What a strand and a helix find on a histidine phosphatase

The surface in question belongs to a histidine phosphatase from Schaalia, a member of a family that uses a catalytic histidine to handle phosphate groups. The patch the binder covers is mixed. Through its middle runs a target strand, V86 to D90, with the broad aromatic ring of W88 on show. Around it lie greasy residues (V62, V86, I108), acids (D61, E85, D90, D110) and a helix carrying L104 and Q107.

Target sequence: MAAPPCSVNNGEMEHTLVLVRHAHAEPYADGGDHARPLSSRGHEQARLLGQRLAQILPTCDVAVYSDARRTQETAEHLLRACPAEVAWADRSLYTAYPKDILTLISQINDARTLVIIGHEPTISEVGSLLAIDSHAISRGVPTATALVLRHNAEWSTLHDQQCELEVLYQG

The starting binder is an 83-residue minibinder. Its first strand lies beside the target strand, and its third helix crosses the greasy patch.

Starting binder sequence: MSATEEYIEILRALARRLETGDPDEVAAEARRTLRKHGPALPGKELSINVDPSASVEERRRTVRLFLNIVLPILRERRAAEAA

Computed backbone of the complex, before any changes:
């Protein structure tokens, strides 16, 4: 009986970026747009997406999310299922343009898996810039959708159309 | 010295200790420092979760990652306060 071949674990060299559009939110809140909470549907979407992310992410090094209530509530569900080593809410993501997200990514060294939870259209626009093939997201993505972008280089060397894209729709 | 400067100095000292010291002790002190001085980063609620089952070097990497994220943010805040 032959011994199985030794495998080289190169997962430590692979870098994974997960861009998430927040889950479905109530249409308004007394505190304005920033205060809009997840709807009941949104809570269920986020819970299911978290379960799916946990199946494909062995670890999560860093999670950063907009400080809007709906993105924080989405993050709570996702991080319960797939805990991050370092996590924070960041107001700059509430009104971010694609270049702001790309700059943030380039500044996070030593992270192998990075999760960013934000808003449309910026989430799908960044995904389209980075993906080798972005056909699946050319029209944007539904709430609670995760764009899983993988490449074998440091975040500081990341540039256009280098990532393999997998889209995870809420379950 | 301002509160931001004191916080930077505390975290910088923790970063130096991390290089040769016990990463679990550094992480515990970093968490205590965050709680004691309030939100050091307005609009940013940072957390650090060190996996106790990971190797010593993986735990050190996690603490290093955290400090490398926090220190530049505090330096930017200090610069903005001086302006």
């Amino acid at each position: 009986m032959a011994a199985p071949p030794c495998s080289v674990n190169n997962g430590e060299m692979e870098h994974t970026l997960v861009l998430v559009r927040h889950a479905h939110a109530e249409p308004y809140a007394d505190g304005g747009d920033h205060a809009r909470p997840l709807s009941s549907r949104g809570h269920e979407q986020a819970r299911l997406l978290g379960q799916r992310l946990a199946q494909i992410l062995p670890t999560c090094d860093v999670a950063v999310y907009s400080d809007a209530r709906r993105t924080q509530e989405t993050a709570e569900h996702l991080l319960r299922a797939c805990p991050a080593e370092v996590a924070w809410a960041d107001r700059s993501l509430y009104t971010a343009y694609p270049k702001d997200i790309l700059t943030l990514i380039s500044q996070i060294n030593d992270a192998r898996t990075l999760v960013i939870i934000g808003h449309e259209p910026t989430i799908s626009e960044v995904g389209s810039l980075l993906a080798i093939d972005s056909h699946a997201i050319s029209r944007g993505v539904p709430t609670a959708t995760a764009l899983v972008l993988r490449h074998n280089a440091e975040w500081s060397t990341l540039h256009d159309q280098q990532c393999e894209l997998e889209v995870l729709y809420q379950g | 010295m301002s509160a931001t400067e004191e916080y930077i100095e505390i975290l910088r000292a923790l970063a130096r200790r991390l290089e040769t010291g016990d990463p679990d002790e550094v992480a515990a002190e970093a968490r205590r420092t965050l709680r004691k001085h309030g939100p050091a980063l307005p609009g940013k609620e940072l957390s650090i979760n060190v996996d106790p089952s990971a190797s010593v070097e993986e735990r050190r990497r996690t603490v290093r990652l955290f400090l490398n994220i926090v220190l530049p943010i505090l330096r930017e805040r200090r610069a903005a306060e001086a302006a």

In the starting model, binder K44 pairs with target D90, L46 packs against W88, and S47 shares a backbone hydrogen bond with A87. On the helix, R61 forms salt bridges with D61 and E85, while L65, F66 and I69 cover the valines. All structures and outcomes here are computed; nothing has been measured in the lab. Each mutant is compared with the incumbent, the best design so far.

Problem: Binder L46 sits on the strand, against target W88. What does the substitution L46→D do there?

Solution: It underperforms the incumbent in silico, so the incumbent stays. The leucine's packing on W88 is gone, and the model finds no trustworthy placement for the mutant. A likely reason is that a charged aspartate is a poor partner for a large aromatic surface.

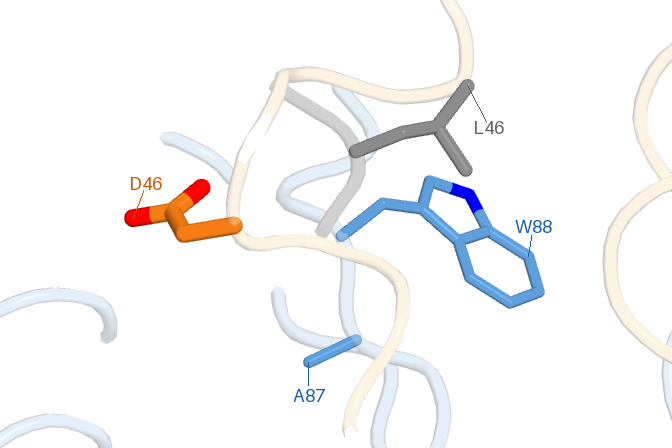
Close-up of L46→D laid onto the earlier design's pose, with the old side chain gray, the new one orange and target residues A87 and W88 blue. Throughout, dashed lines are the polar contacts of just the one model drawn; some don't hold up in repeat predictions, and the text doesn't count them.

Problem: Binder E45 lies on the strand near target A87, W88 and A89, with little contact. L65 is in the middle of the helix, packed among D61, V62, V86, D110 and A111. How does the pair E45→R and L65→Y fare?

Solution: Predicted affinity decreases sharply, and the incumbent is kept. The modelled complex is too uncertain to show new contacts. The bulkier, more polar tyrosine may not suit the pocket that leucine fills, but the two substitutions came together and neither can be singled out.

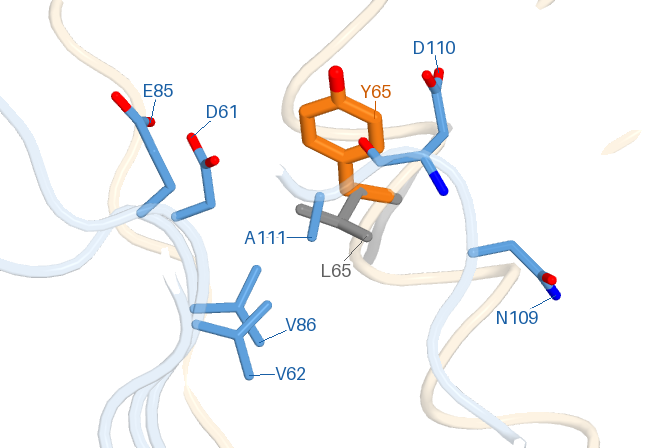
Close-up of L65→Y with target residues D61, V62, E85, V86, N109, D110 and A111.

Problem: Binder G43 and K44 open the strand, where K44 packs on target W88 and pairs with D90. What if both become leucine, G43→L and K44→L?

Solution: The double mutant underperforms in silico and is not carried forward. L43 now packs on W88, and L44 gains a backbone hydrogen bond with A89, but the salt bridge to D90 disappears. So do helix contacts from E58, R61 and T62. Leucine cannot answer an acid's charge, which probably contributes, though the pair hides each share.

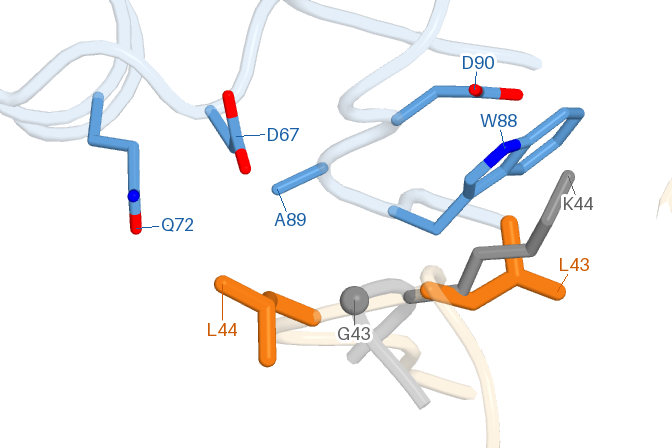
Close-up of G43→L and K44→L with target residues D67, Q72, W88, A89 and D90.

Problem: Binder N49, in the loop after the strand, hydrogen-bonds to the backbone of target A84 and packs on E85. L65 holds the greasy patch. What follows from N49→V with L65→A?

Solution: Predicted affinity drops by a large margin; the incumbent remains. No reliable pose emerges to show what replaces the lost contacts. Alanine is much smaller than leucine and probably leaves the patch underfilled, while valine cannot make asparagine's side-chain hydrogen bond. The blame cannot be divided.

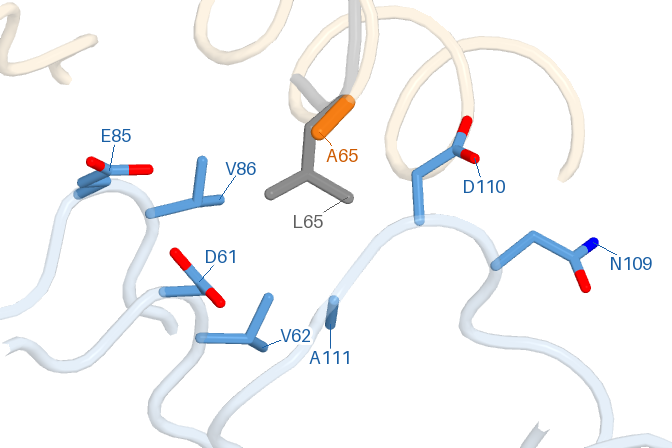
Close-up of L65→A laid onto the earlier design's pose, with target residues D61, V62, E85, V86, N109, D110 and A111.

Problem: Binder R61, on the helix, forms salt bridges with target D61 and E85 and also reaches the backbone of D110. Can a tyrosine, R61→Y, stand in?

Solution: Not in this prediction: the mutant underperforms, and R61 stays. Y61 keeps the hydrogen bond to the D110 backbone and the packing on R112, but loses both salt bridges. New contacts elsewhere, including I69 on I108, do not make up for it. The missing positive charge is the likeliest cause.

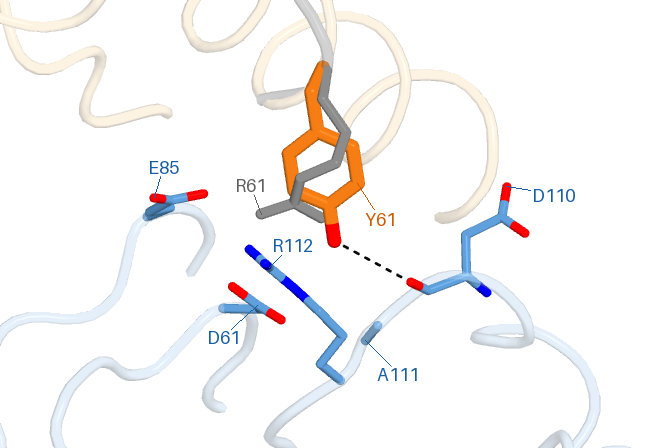
Close-up of R61→Y with target residues D61, E85, D110, A111 and R112.

Problem: Back in the loop, what happens when binder N49 is changed on its own, N49→Y, beside target A84 and E85?

Solution: Predicted affinity is essentially unchanged, so the incumbent is retained. Y49 gives up the side-chain hydrogen bond to the A84 backbone but keeps both its packing on E85 and its backbone hydrogen bond there. That shared backbone contact may be why the loop tolerates the larger side chain.

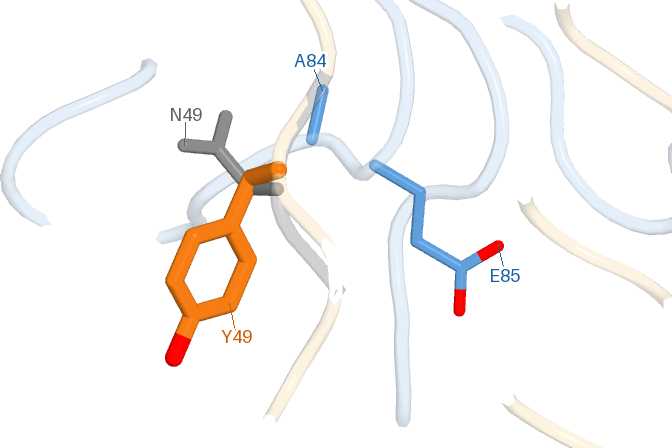
Close-up of N49→Y with target residues A84 and E85.

Problem: Binder L46 faces target W88 and L65 faces the valines. How does a subtler strand change, L46→I, perform alongside L65→Y?

Solution: This mutant falls far below the incumbent in silico and is dropped. Once more the model offers no dependable pose. Isoleucine is as greasy as leucine, so polarity at position 46 is not an obvious culprit; tyrosine's bulk and hydroxyl at 65 may be, but the pairing prevents a verdict.

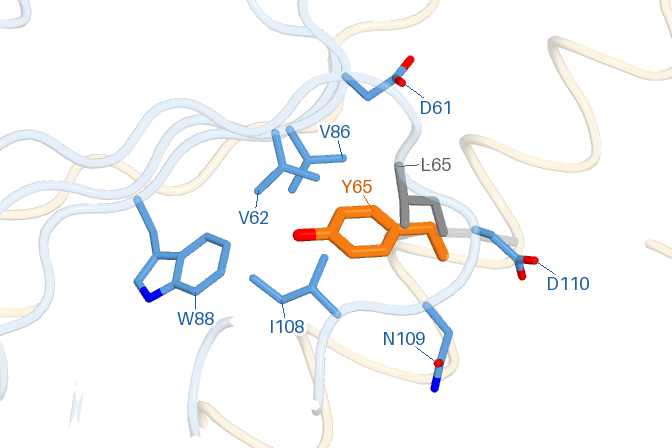
Close-up of L65→Y laid onto the earlier design's pose, with target residues D61, V62, V86, W88, I108, N109 and D110.

Problem: Binder E45 and I48 both make only light contact from the strand, E45 near target W88 and I48 near E85. What do E45→V and I48→N do together?

Solution: Predicted affinity decreases greatly, and neither substitution is kept. The contacts offer little explanation, since both original side chains touched the target only lightly and the mutant has no confident placement. Swapping greasy isoleucine for polar asparagine could disturb the binder itself, but that remains a guess.

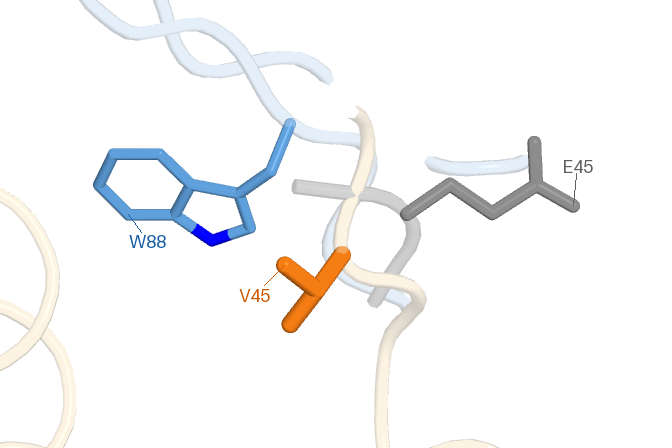
Close-up of E45→V with target residue W88.

Problem: What if binder E45, beside target A89, becomes a threonine, E45→T, with nothing else altered?

Solution: The mutant outperforms the incumbent by a wide margin in silico and becomes the new incumbent. T45 shares a backbone hydrogen bond with A89, G43 gains one with R91, and K44 now packs on D90. Threonine is smaller than glutamate and uncharged, which may let the strand settle. The A89 bond is not the whole story, because it also appeared in the R61→Y and N49→Y mutants without any gain.

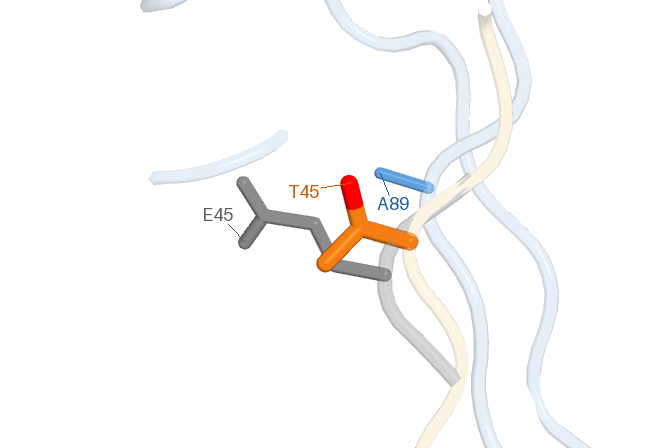
Close-up of E45→T with target residue A89.

Problem: Binder E76 is near the end of the helix, only brushing target Q107. Does E76→N change much?

Solution: Predicted affinity falls steeply, and the incumbent keeps E76. N76 still only grazes Q107. I69 gains packing on I108 and I73 on W88, while G43 loses its backbone bond with R91. These modest shifts do not explain so large a drop.

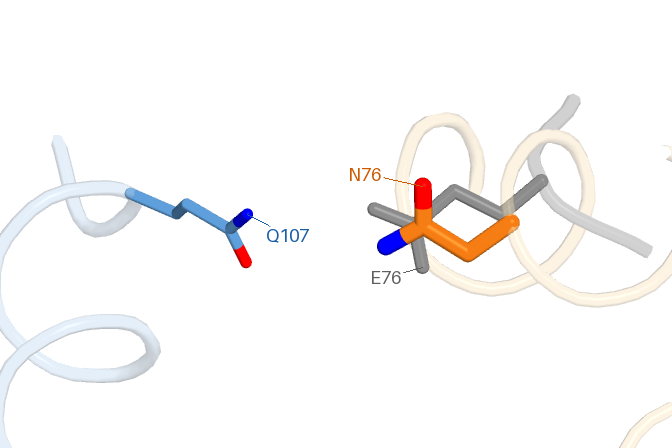
Close-up of E76→N with target residue Q107.

Problem: Binder S47 pairs with target A87 through its backbone. Since the side chain is not part of that bond, is S47→I harmless?

Solution: The prediction says no: the mutant underperforms and is set aside. The backbone hydrogen bond with A87 survives, so its loss cannot be the reason. Isoleucine is bulkier and greasier than serine, and may simply fit less well here.

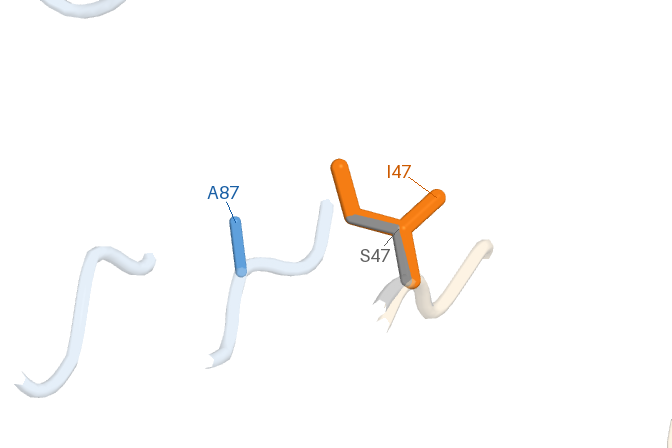
Close-up of S47→I with target residue A87.

Problem: Binder L65 is surrounded by target valines but also lies near the acids D61 and D110. Could a lysine use them? The mutant carries L65→K plus D51→V, a loop change away from the target.

Solution: Predicted affinity decreases heavily, and the incumbent holds. K65 does form salt bridges with D61 and E85 and reaches the D110 backbone. But packing on V62 and V86 is lost, and R61 gives up its own contacts with D61 and D110. The lysine seems to duplicate R61's work at the expense of greasy contact, although D51→V may also matter.

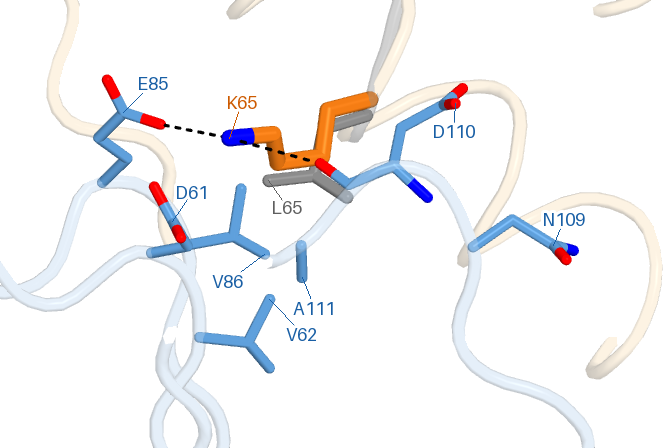
Close-up of L65→K with target residues D61, V62, E85, V86, N109, D110 and A111.

Problem: Binder P72 and I73, further along the helix, make no steady contact with the target. What do P72→M and I73→L bring?

Solution: This mutant strongly outperforms in silico, and both substitutions are carried forward. M72 packs on W88 and Q107, and L73 also packs on W88. Two flexible, greasy side chains plausibly cover more of the aromatic surface. Their separate contributions are unknown.

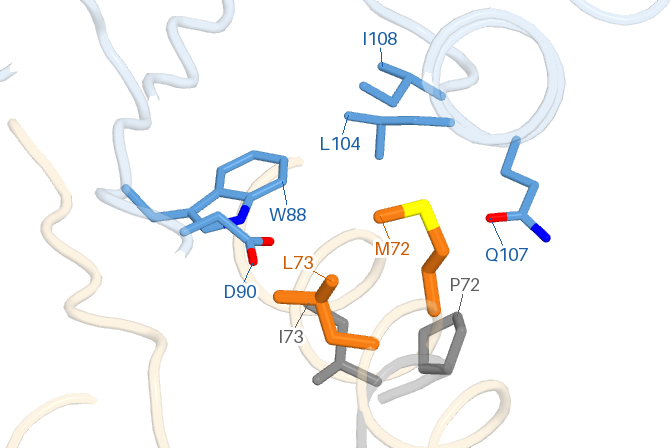
Close-up of P72→M and I73→L with target residues W88, D90, L104, Q107 and I108.

Problem: Binder N68 sits on the helix, just grazing target D110. What does a larger side chain do in N68→Y?

Solution: The mutant underperforms the incumbent, which is unchanged. Y68 gains a hydrogen bond to the backbone of Q107, yet R61 loses its bond to the backbone of D110. One polar contact replaces another, and the bulky ring may cost more than it brings.

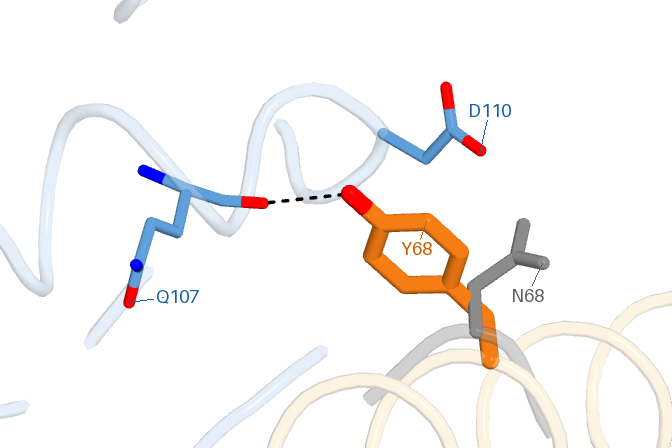
Close-up of N68→Y with target residues Q107 and D110.

Problem: E76→N returns, now in a binder with M72 and L73, and joined by K36→E on the second helix, away from the target. Is the result any different?

Solution: Yes, predicted affinity increases, and the pair enters the incumbent. N76 now forms a hydrogen bond with target Q107, a sensible match of two polar amides. I69 exchanges packing on V62 for packing on I108. Whether the new surroundings or K36→E made the difference cannot be told.

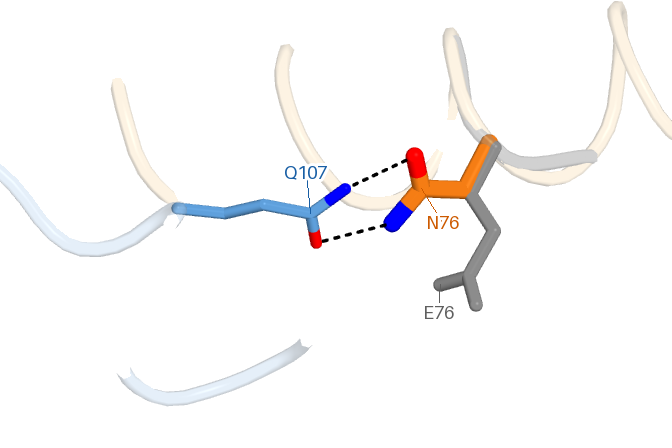
Close-up of E76→N with target residue Q107.

Problem: Binder T45 holds a backbone bond with target A89. How does a large aromatic, T45→F, behave in its place?

Solution: It underperforms by a large margin in silico, so T45 stays. F45 packs on target Q72, but its backbone bond with A89 is lost, with K44 making one instead. G43 loses R91, and K44 no longer packs on W88 or D90. The ring's size probably shifts the strand.

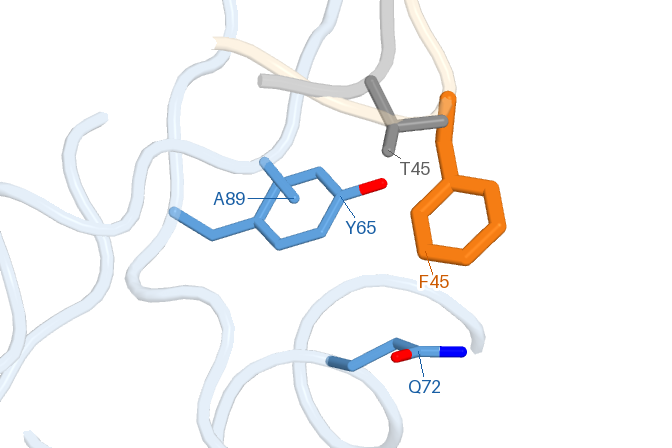
Close-up of T45→F with target residues Y65, Q72 and A89.

Problem: Binder F66 packs on target V86, and N68 lies near D110. What comes of F66→V with N68→R?

Solution: Predicted affinity decreases, and the incumbent is kept. R68 gains a salt bridge with D110, and V66 still packs on V86. Valine is smaller than phenylalanine, so it may cover less greasy surface, but the pair does not show which substitution hurts.

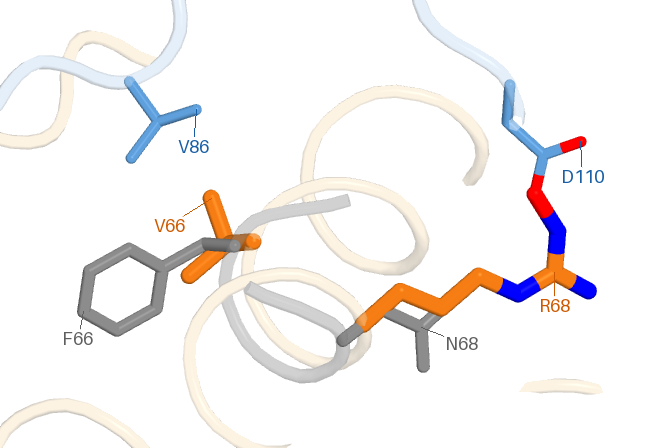
Close-up of F66→V and N68→R with target residues V86 and D110.

Problem: Binder G43 bonds with target R91 through its backbone, and I69 packs on V86, W88 and I108. What do G43→D and I69→Y do?

Solution: The mutant falls far short of the incumbent in silico and is rejected. D43 loses the R91 bond and sits near the like-charged D67. Y69 reaches the backbone of N109 but no longer packs on V86, and L65 loses D61 and V62. Repulsion between the acids may contribute; the two effects remain tangled.

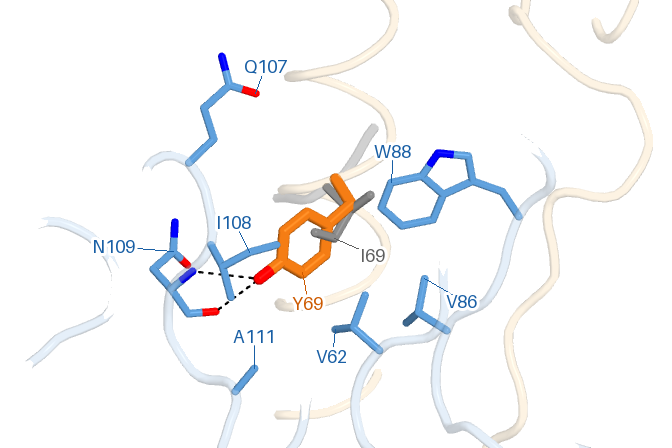
Close-up of I69→Y with target residues V62, V86, W88, Q107, I108, N109 and A111.

The overall best is therefore the incumbent with K36→E, E45→T, P72→M, I73→L and E76→N, whose predicted affinity is far above the starting design's.

Final binder sequence: MSATEEYIEILRALARRLETGDPDEVAAEARRTLREHGPALPGKTLSINVDPSASVEERRRTVRLFLNIVLMLLRNRRAAEAA

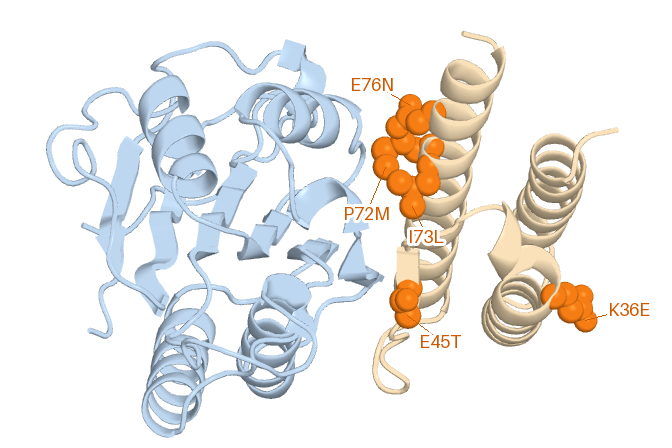
The whole final complex, target pale blue and binder pale orange, with the side chains that differ from the start as orange spheres.

What does this target want from a binder? The predictions favor a strand that pairs with target A87, A89 and R91, with small residues at binder positions 43, 45 and 47. Threonine at 45 is the clearest single gain; phenylalanine there and isoleucine at 47 are best avoided. K44 suits D90, and a greasy residue at 46 suits W88, where aspartate does poorly.

On the helix, the predictions favor leucine at 65: tyrosine, alanine and lysine all accompany large losses, though always with a second substitution. F66 and I69 also look worth keeping, with the same caution. M72 and L73 extend the greasy cover over W88, as a pair. R61 should keep its positive charge for D61 and E85. Asparagine at 76 can meet Q107, but its benefit appears only in the later background and alongside K36→E. Position 49 is more forgiving, at least of tyrosine. The broad lesson is to match grease to W88 and the valines, and positive charge to the acids at the rim, without giving up one for the other.